Reading a minibinder against the APBA1 PDZ domain

The binder covers a strand of the target, the helix running beside it, and a neighbouring patch of strands and loops. The target is a PDZ domain of human amyloid-beta A4 precursor protein-binding family A member 1 (APBA1). Every structure and binding effect here comes from computation, and none from laboratory measurement.

Target sequence: DVFIEKQKGEILGVVIVESGWGSILPTVIIANMMHGGPAEKSGKLNIGDQIMSINGTSLVGLPLSTCQSIIKGLKNQSRVKLNIVRC

Starting binder, with 92 residues: GKLTEEEFVRRADKIFEEARKNGGRKSAKEVFDAFKELVKDQSDEEILRYFVLFLVRASRYGRSWSHRIFRLMLSDNDELSRFFSKRISRPV

Predicted complex (target, then binder):
């Protein structure tokens, strides 16, 4: 598990992409991070990381738009828990 | 022929090794064009997968490479960039 600290009102700062290729458990993969954003500043996330769940909510099998909405919903939280599979 | 992940990684690393040896003189455009040539015969979904792998390899050779290549993909006006824009999020 990975914990990211951030200010309320601040987006997490990740760019995600579909993970439908060759994965038994498709979710989304981090393709980029905003410079200076909470994700990048944490040093705990890498390009290529697959996000399996966020705050206990599974992203497995969800379309990209739903995953975006779930992550956008983190905006007012100061601490986010992510389960990650490294590339 | 069909591109394997092993062959793709080998070819991608060679692109970045050459860019590194030239003191970074190769532009991000030249590197991205080499990527496009490398995957030209693959399906759009395979190309998206290989693009993410390319970014992973890029980050090993310098943190600015992945950001520059990603920005070029977003700014490119070709069919590939339009395909990717539907499958890659905005920053969230």
């Amino acid at each position: 598990d990975v914990f990211i600290e951030k200010q309320k009102g601040e987006i997490l700062g990740v760019v995600i992409v579909e993970s439908g290729w060759g994965s038994i458990l498709p979710t989304v993969i981090i393709a980029n991070m905003m410079h200076g954003g909470p994700a990048e500043k944490s040093g705990k996330l890498n390009i290529g990381d697959q996000i399996m769940s966020i705050n206990g909510t599974s992203l497995v099998g969800l379309p990209l738009s739903t995953c975006q909405s779930i992550i956008k919903g983190l905006k007012n939280q100061s601490r986010v828990k992510l389960n990650i599979v490294r590339c | 022929g069909k591109l394997t992940e092993e062959e793709f990684v080998r070819r991608a690393d060679k692109i970045f090794e050459e860019a590194r040896k030239n003191g970074g003189r190769k532009s991000a455009k030249e590197v991205f064009d080499a990527f496009k040539e490398l995957v030209k015969d693959q399906s759009d979904e395979e190309i998206l997968r290989y693009f993410v792998l390319f970014l992973v390899r890029a980050s090993r050779y310098g943190r600015s490479w992945s950001h520059r290549i990603f920005r070029l993909m977003l700014s490119d006006n070709d069919e590939l960039s339009r395909f990717f824009s539907k499958r890659i999020s905005r920053p969230v």

At the start, the binder's third and fourth helices rest on the target's V15, V17, W21, N32, I47 and C87. Its C-terminal tail pairs with the target's strand and ends in V92, beside the target's I71 and K72. Each mutant is compared with the parent, the best design so far, and replacements always refer to the binder.

1. Gain, loss or no change from V56L with I88A? A predicted loss. V56, in the third helix, lies against the target's I47 and C87, whereas leucine only grazes I47. In the tail, alanine gives up the firm contact of I88 with the target's V17. Either loosened contact could be responsible.

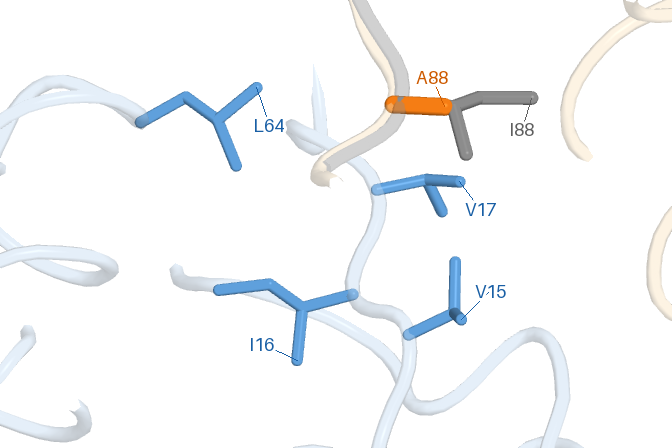
I88A near the target's V15, I16, V17 and L64, with the old side chain gray, the new one orange and target residues blue. Here and below, any dashes link polar atoms that lie close in one sampled model; the text follows the consensus of the predictions, so the two can differ.

2. What is the expected affinity change for F70M with V92W? None to speak of. In the fourth helix, methionine trades the target's V15 and N32 for A31. The terminal tryptophan keeps the backbone pairing and leaves the target's I71, reaching I11 and Q68. A large ring seems to be accommodated here, though the two replacements may offset each other.

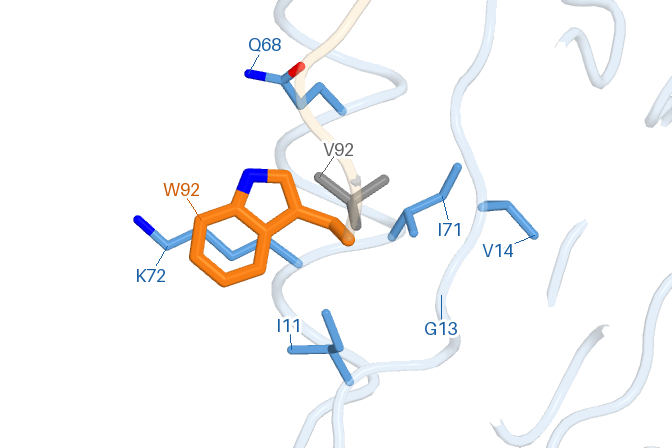
V92W with the target's I11, Q68, I71 and K72.

3. Is I88L with S89Y something I'd regret ordering? Probably, since predicted binding gets worse. In the parent, I88 touches the target's V17, while S89 hydrogen-bonds to the backbone of the target's I16 and nestles against Q68. Tyrosine may be too bulky there, but the mutant cannot be placed with confidence, so that remains a guess.

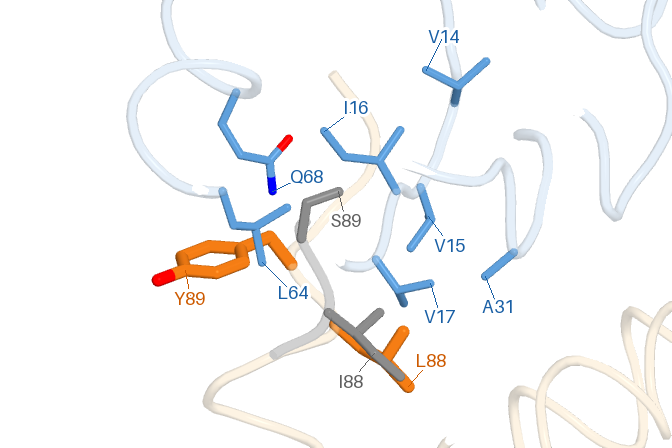
S89Y and I88L with the target's I16, V17 and Q68.

4. Do V52I and H67D bring a gain, a loss or no change? A large predicted gain. In the third helix, position 52 shifts from the target's W21 to V17, a good nonpolar partner for isoleucine. In the fourth, aspartate hydrogen-bonds to the target's N32, which histidine merely brushed. The binder's R63 also gains a bond to N32, and its F70 reaches the target's A31. The credit cannot be divided, and both replacements enter the new parent.

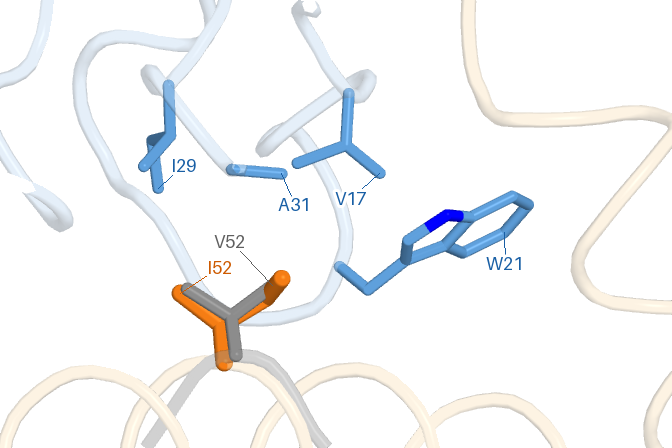
V52I with the target's V17, W21, I29 and A31.

5. How is affinity expected to move with A34G and V56A? Downward. The binder's position 34 has no steady target contact either way, though glycine may weaken its second helix. A56 still meets the target's I47, but with less nonpolar surface. The binder's R63 also loses its hydrogen bonds to the target's N32 and M33, and F70 leaves A31.

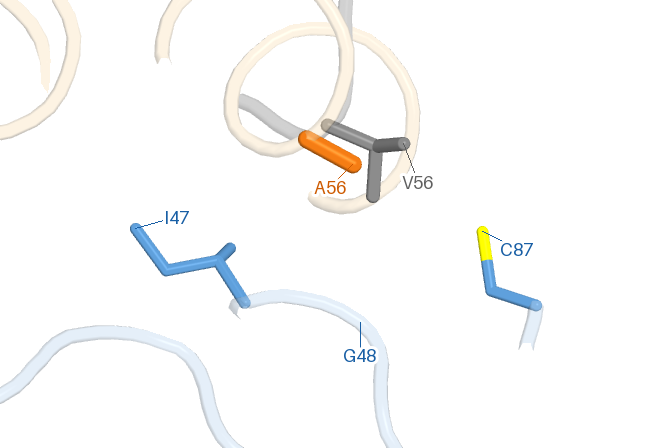
V56A with the target's I47, G48 and C87.

6. Would I regret ordering V9I? Not really, as predicted binding is about the same. Neither side chain at this first-helix position steadily touches the target. The binder's R63 loses the same hydrogen bonds here, so their loss alone need not be costly.

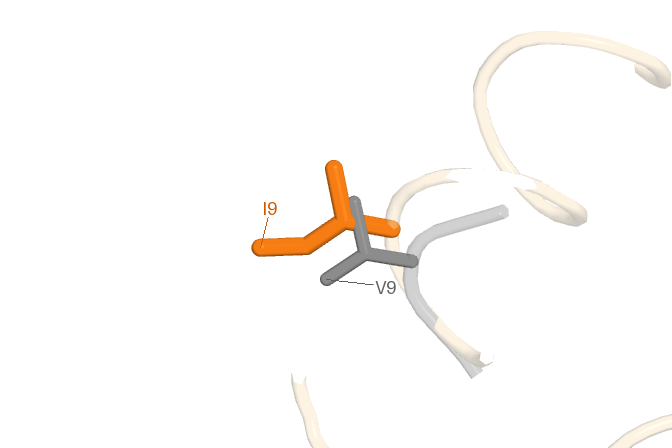
V9I, with no target residue close enough to be drawn.

7. Gain, loss or no change from R87V with V92G? The prediction is a loss. Position 87, in the fifth helix, keeps its backbone bond to the target's E18, and the terminus keeps its bonds to L12 and V14. Glycine, however, has no side chain to set against the target's I71 and K72, suggesting that backbone pairing alone falls short.

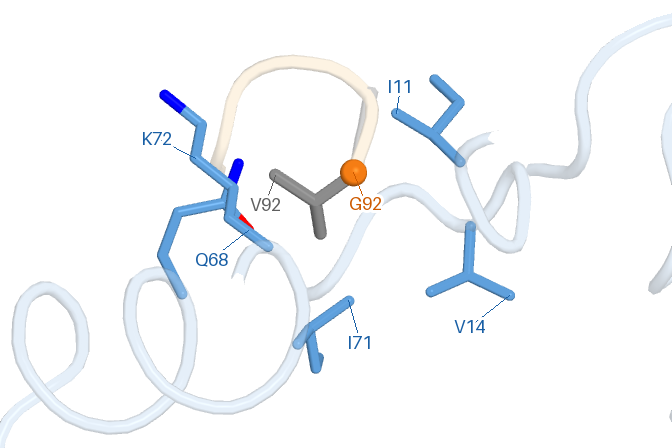
V92G with the target's V14, I71 and K72.

8. What affinity change is expected for R49W with V56D? A large decrease. R49, in the third helix, only skims the target's W21, while tryptophan reaches I29 and C87. Aspartate stays against the target's I47, putting a charge on a nonpolar surface. The cost of shielding that charge from water is a plausible cause, although the tryptophan may contribute.

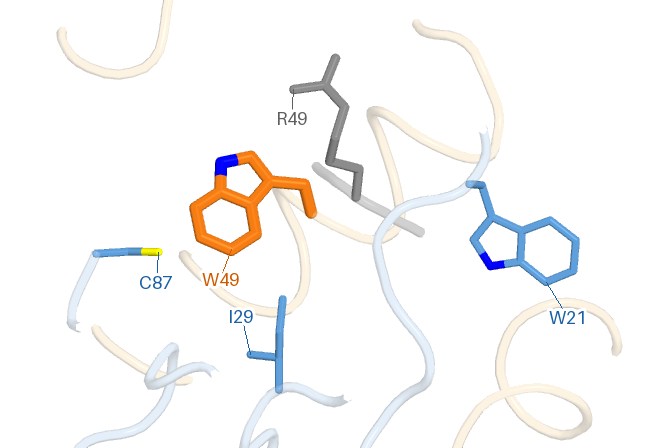
R49W with the target's W21, I29 and C87.

9. Is R63S with V92Q an order I'd regret? Probably, for the modelled binding weakens. From the fourth helix, R63 hydrogen-bonds to the target's N32 and the backbone of M33, and forms a salt bridge with E40. The short serine keeps none of this. Glutamine retains terminal backbone pairing but loses the target's K72 and brings a polar group near I71.

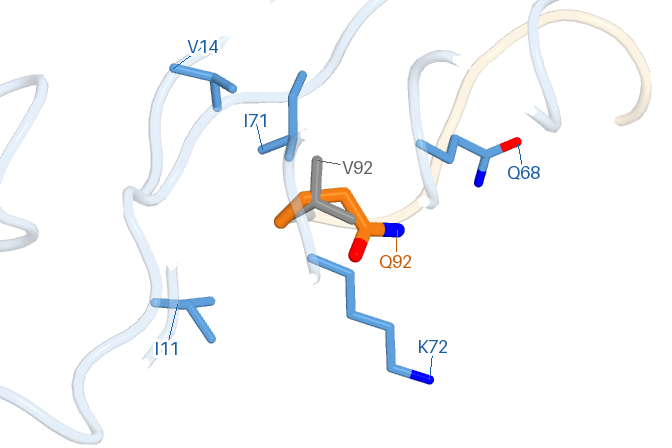
V92Q with the target's V14, I71 and K72.

10. Do we gain or lose with E45Y and R87K? Neither, by prediction. Tyrosine in the third helix leans on the target's W21, as glutamate did. Lysine keeps the backbone bond to the target's E18 and adds a salt bridge with it. Such an exposed ion pair competes with water, which may be why no benefit appears.

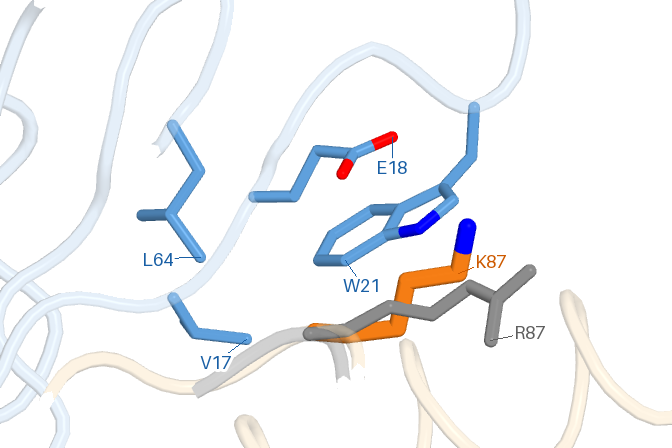
R87K with the target's V17, E18 and W21.

11. What should affinity do with R49Q and V92F? It is predicted to fall sharply. Glutamine settles more closely on the target's W21 than arginine did. Phenylalanine reaches the target's I16 but loses K72, and its backbone bond moves from L12 to G13. The terminus may be poorly seated, yet size alone is a doubtful explanation given the tryptophan mutant. Both mutants lacking R49 also fare badly.

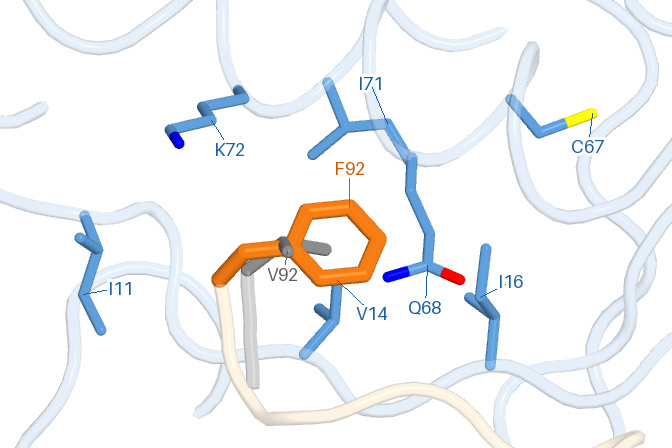
V92F with the target's I16, I71 and K72.

12. Would S89N with V92I be a regrettable order? Probably, because computed binding declines. Asparagine loses serine's hydrogen bonds to the target's I16, and the binder's R87 loses its backbone bond to E18. Isoleucine adds contacts with the target's I16 and Q68, though it too trades the L12 bond for G13. The tail seems to be peeling away from the strand.

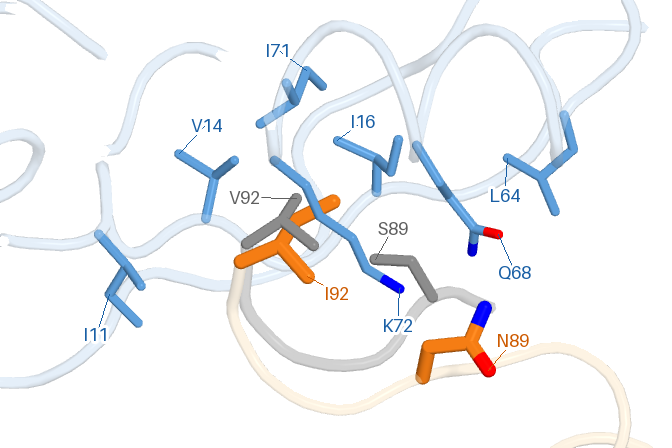
V92I and S89N with the target's I16, Q68 and I71.

13. Gain, loss or no change from R63M with R87Q? A loss, as modelled. Methionine rests on the target's I47 but cannot reproduce arginine's bonds to N32, M33 and E40. Glutamine loses the backbone bond to the target's E18. Both mutants lacking R63 are predicted to weaken, which hints that its charge matters, although each has another replacement.

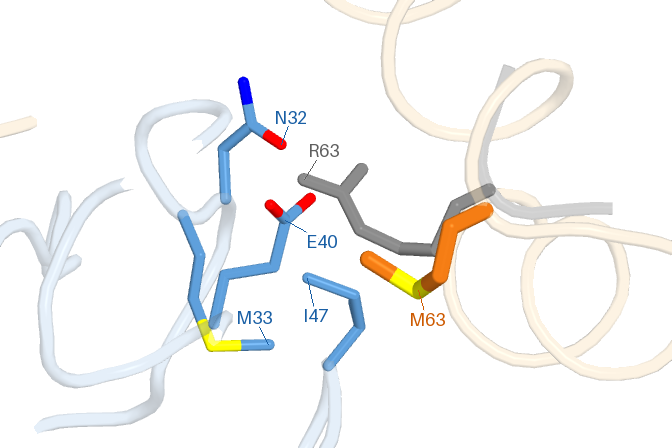
R63M with the target's N32, M33, E40 and I47.

14. What is the expected affinity change for P91K? Little or none. Lysine's long carbon chain keeps proline's contacts with the target's V15 and M34 and also reaches I11. This tail position apparently does not need a rigid ring.

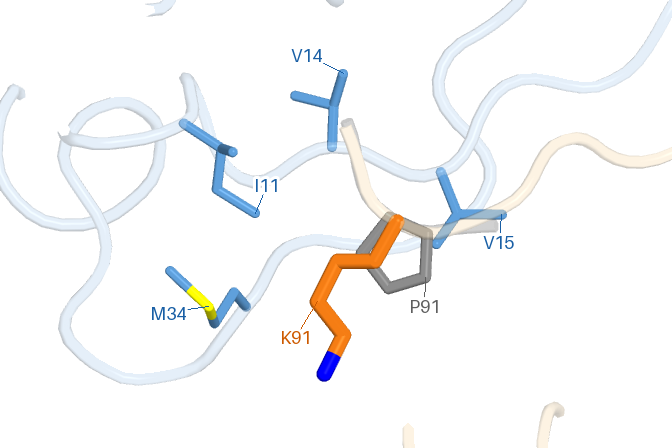
P91K with the target's I11, V15 and M34.

15. Is R87T something I'd regret ordering? Not really, with predicted binding essentially unchanged. Threonine preserves the backbone bond to the target's E18. In this parent, then, position 87 seems not to need a positive charge.

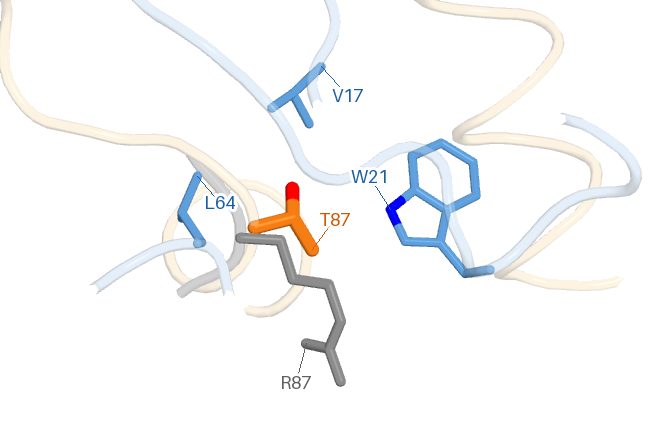
R87T with the target's V17, W21 and L64.

16. Are D67Y and V92L a gain, a loss or no change? A large predicted loss. Tyrosine gives up aspartate's hydrogen bond to the target's N32, while the binder's R63 loses its bonds to N32 and M33, and F70 leaves A31. Leucine keeps valine's contacts and adds the target's I16 and Q68. That points toward position 67, though crowding at the terminus remains possible.

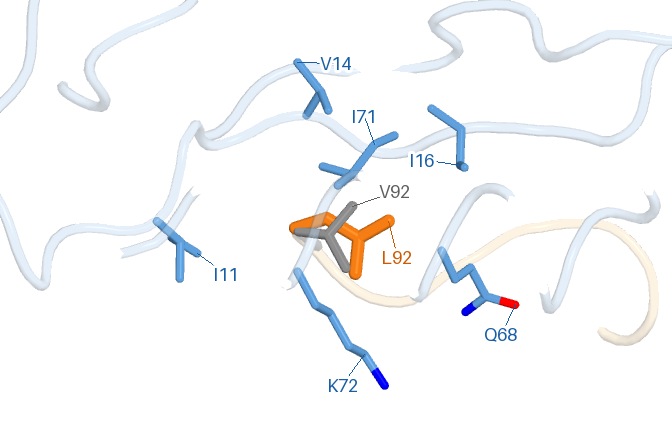
V92L with the target's I16, Q68, I71 and K72.

17. Which way is affinity expected to go with D78T and I88V? Up. Position 78 lies in a binder loop with no steady target contact before or after. Valine touches the target's V17 more lightly than isoleucine, and just brushes V15, I16 and L64. The contacts do not explain the gain. Both replacements pass into the new parent.

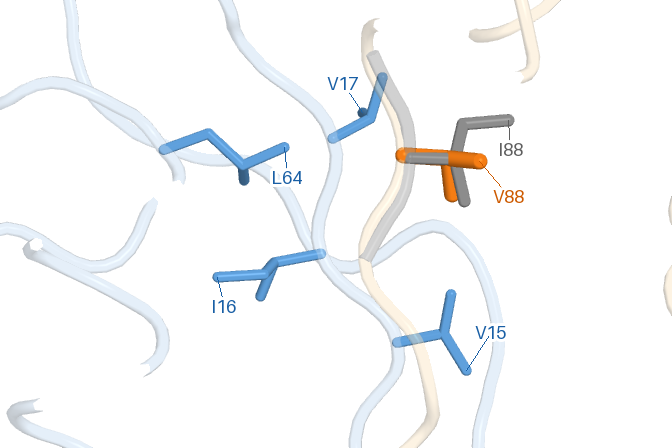
I88V with the target's V15, I16, V17 and L64.

18. Would I regret ordering L48H? No, it improves predicted binding. Histidine in the third helix keeps leucine's contact with the target's W21 and adds a hydrogen bond to the backbone of E18. The binder's I52 and F84 also gain contacts with the target's I29 and V17, respectively. A ring that can both pack and hydrogen-bond seems well suited to this edge, and the mutant becomes the parent.

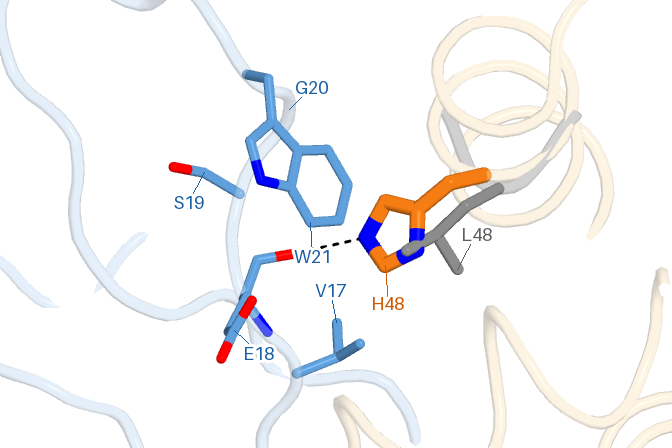
L48H with the target's E18 and W21.

19. Gain, loss or no change from R87Y with S89I? A steep predicted loss. In this parent, R87 has a backbone bond and a salt bridge to the target's E18 and lies against W21, while tyrosine merely rests on E18. Isoleucine loses serine's bonds to the target's I16, and the binder's H48 loses its bond to E18. The strand pairing appears to unravel again.

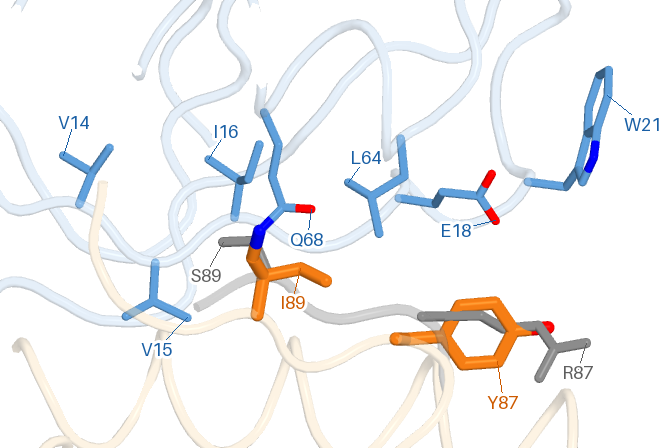
R87Y and S89I with the target's I16, E18, W21 and Q68.

The best design overall carries L48H, V52I, H67D, D78T and I88V. It is predicted to bind far better than the starting binder, with a confidently modelled interface.

Final sequence: GKLTEEEFVRRADKIFEEARKNGGRKSAKEVFDAFKELVKDQSDEEIHRYFILFLVRASRYGRSWSDRIFRLMLSDNTELSRFFSKRVSRPV

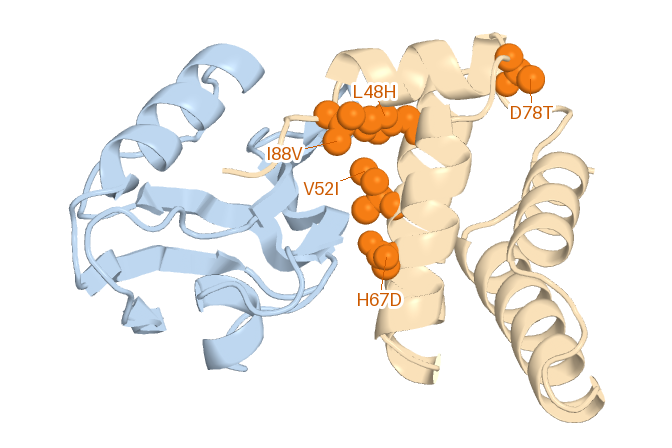
The whole final complex, with the target pale blue, the binder pale orange and the side chains that differ from the start as orange spheres.

So what does this target want? The predictions favor a tail paired along its strand, with binder positions 87, 89 and 92 bonding to the backbone of the target's E18, I16, V14 and L12. They favor a small hydroxyl-bearing serine at 89 and a nonpolar valine at 92, against the target's I71 and K72. Positions 87 and 91 allow some variety.

On the binder's helices, they favor histidine at 48 beside the target's E18 and W21, isoleucine at 52 on V17 and I29, and valine at 56 on I47. The target's polar N32 and E40 are best met by aspartate at 67 and arginine at 63.

The predictions argue against larger residues at 89, a stripped or polar side chain at 92, a charge at 56, tyrosine at 67, and giving up R49 or R63. Most of these preferences rest on paired replacements, so they are less certain than the predicted benefit of H48, which is seen on its own.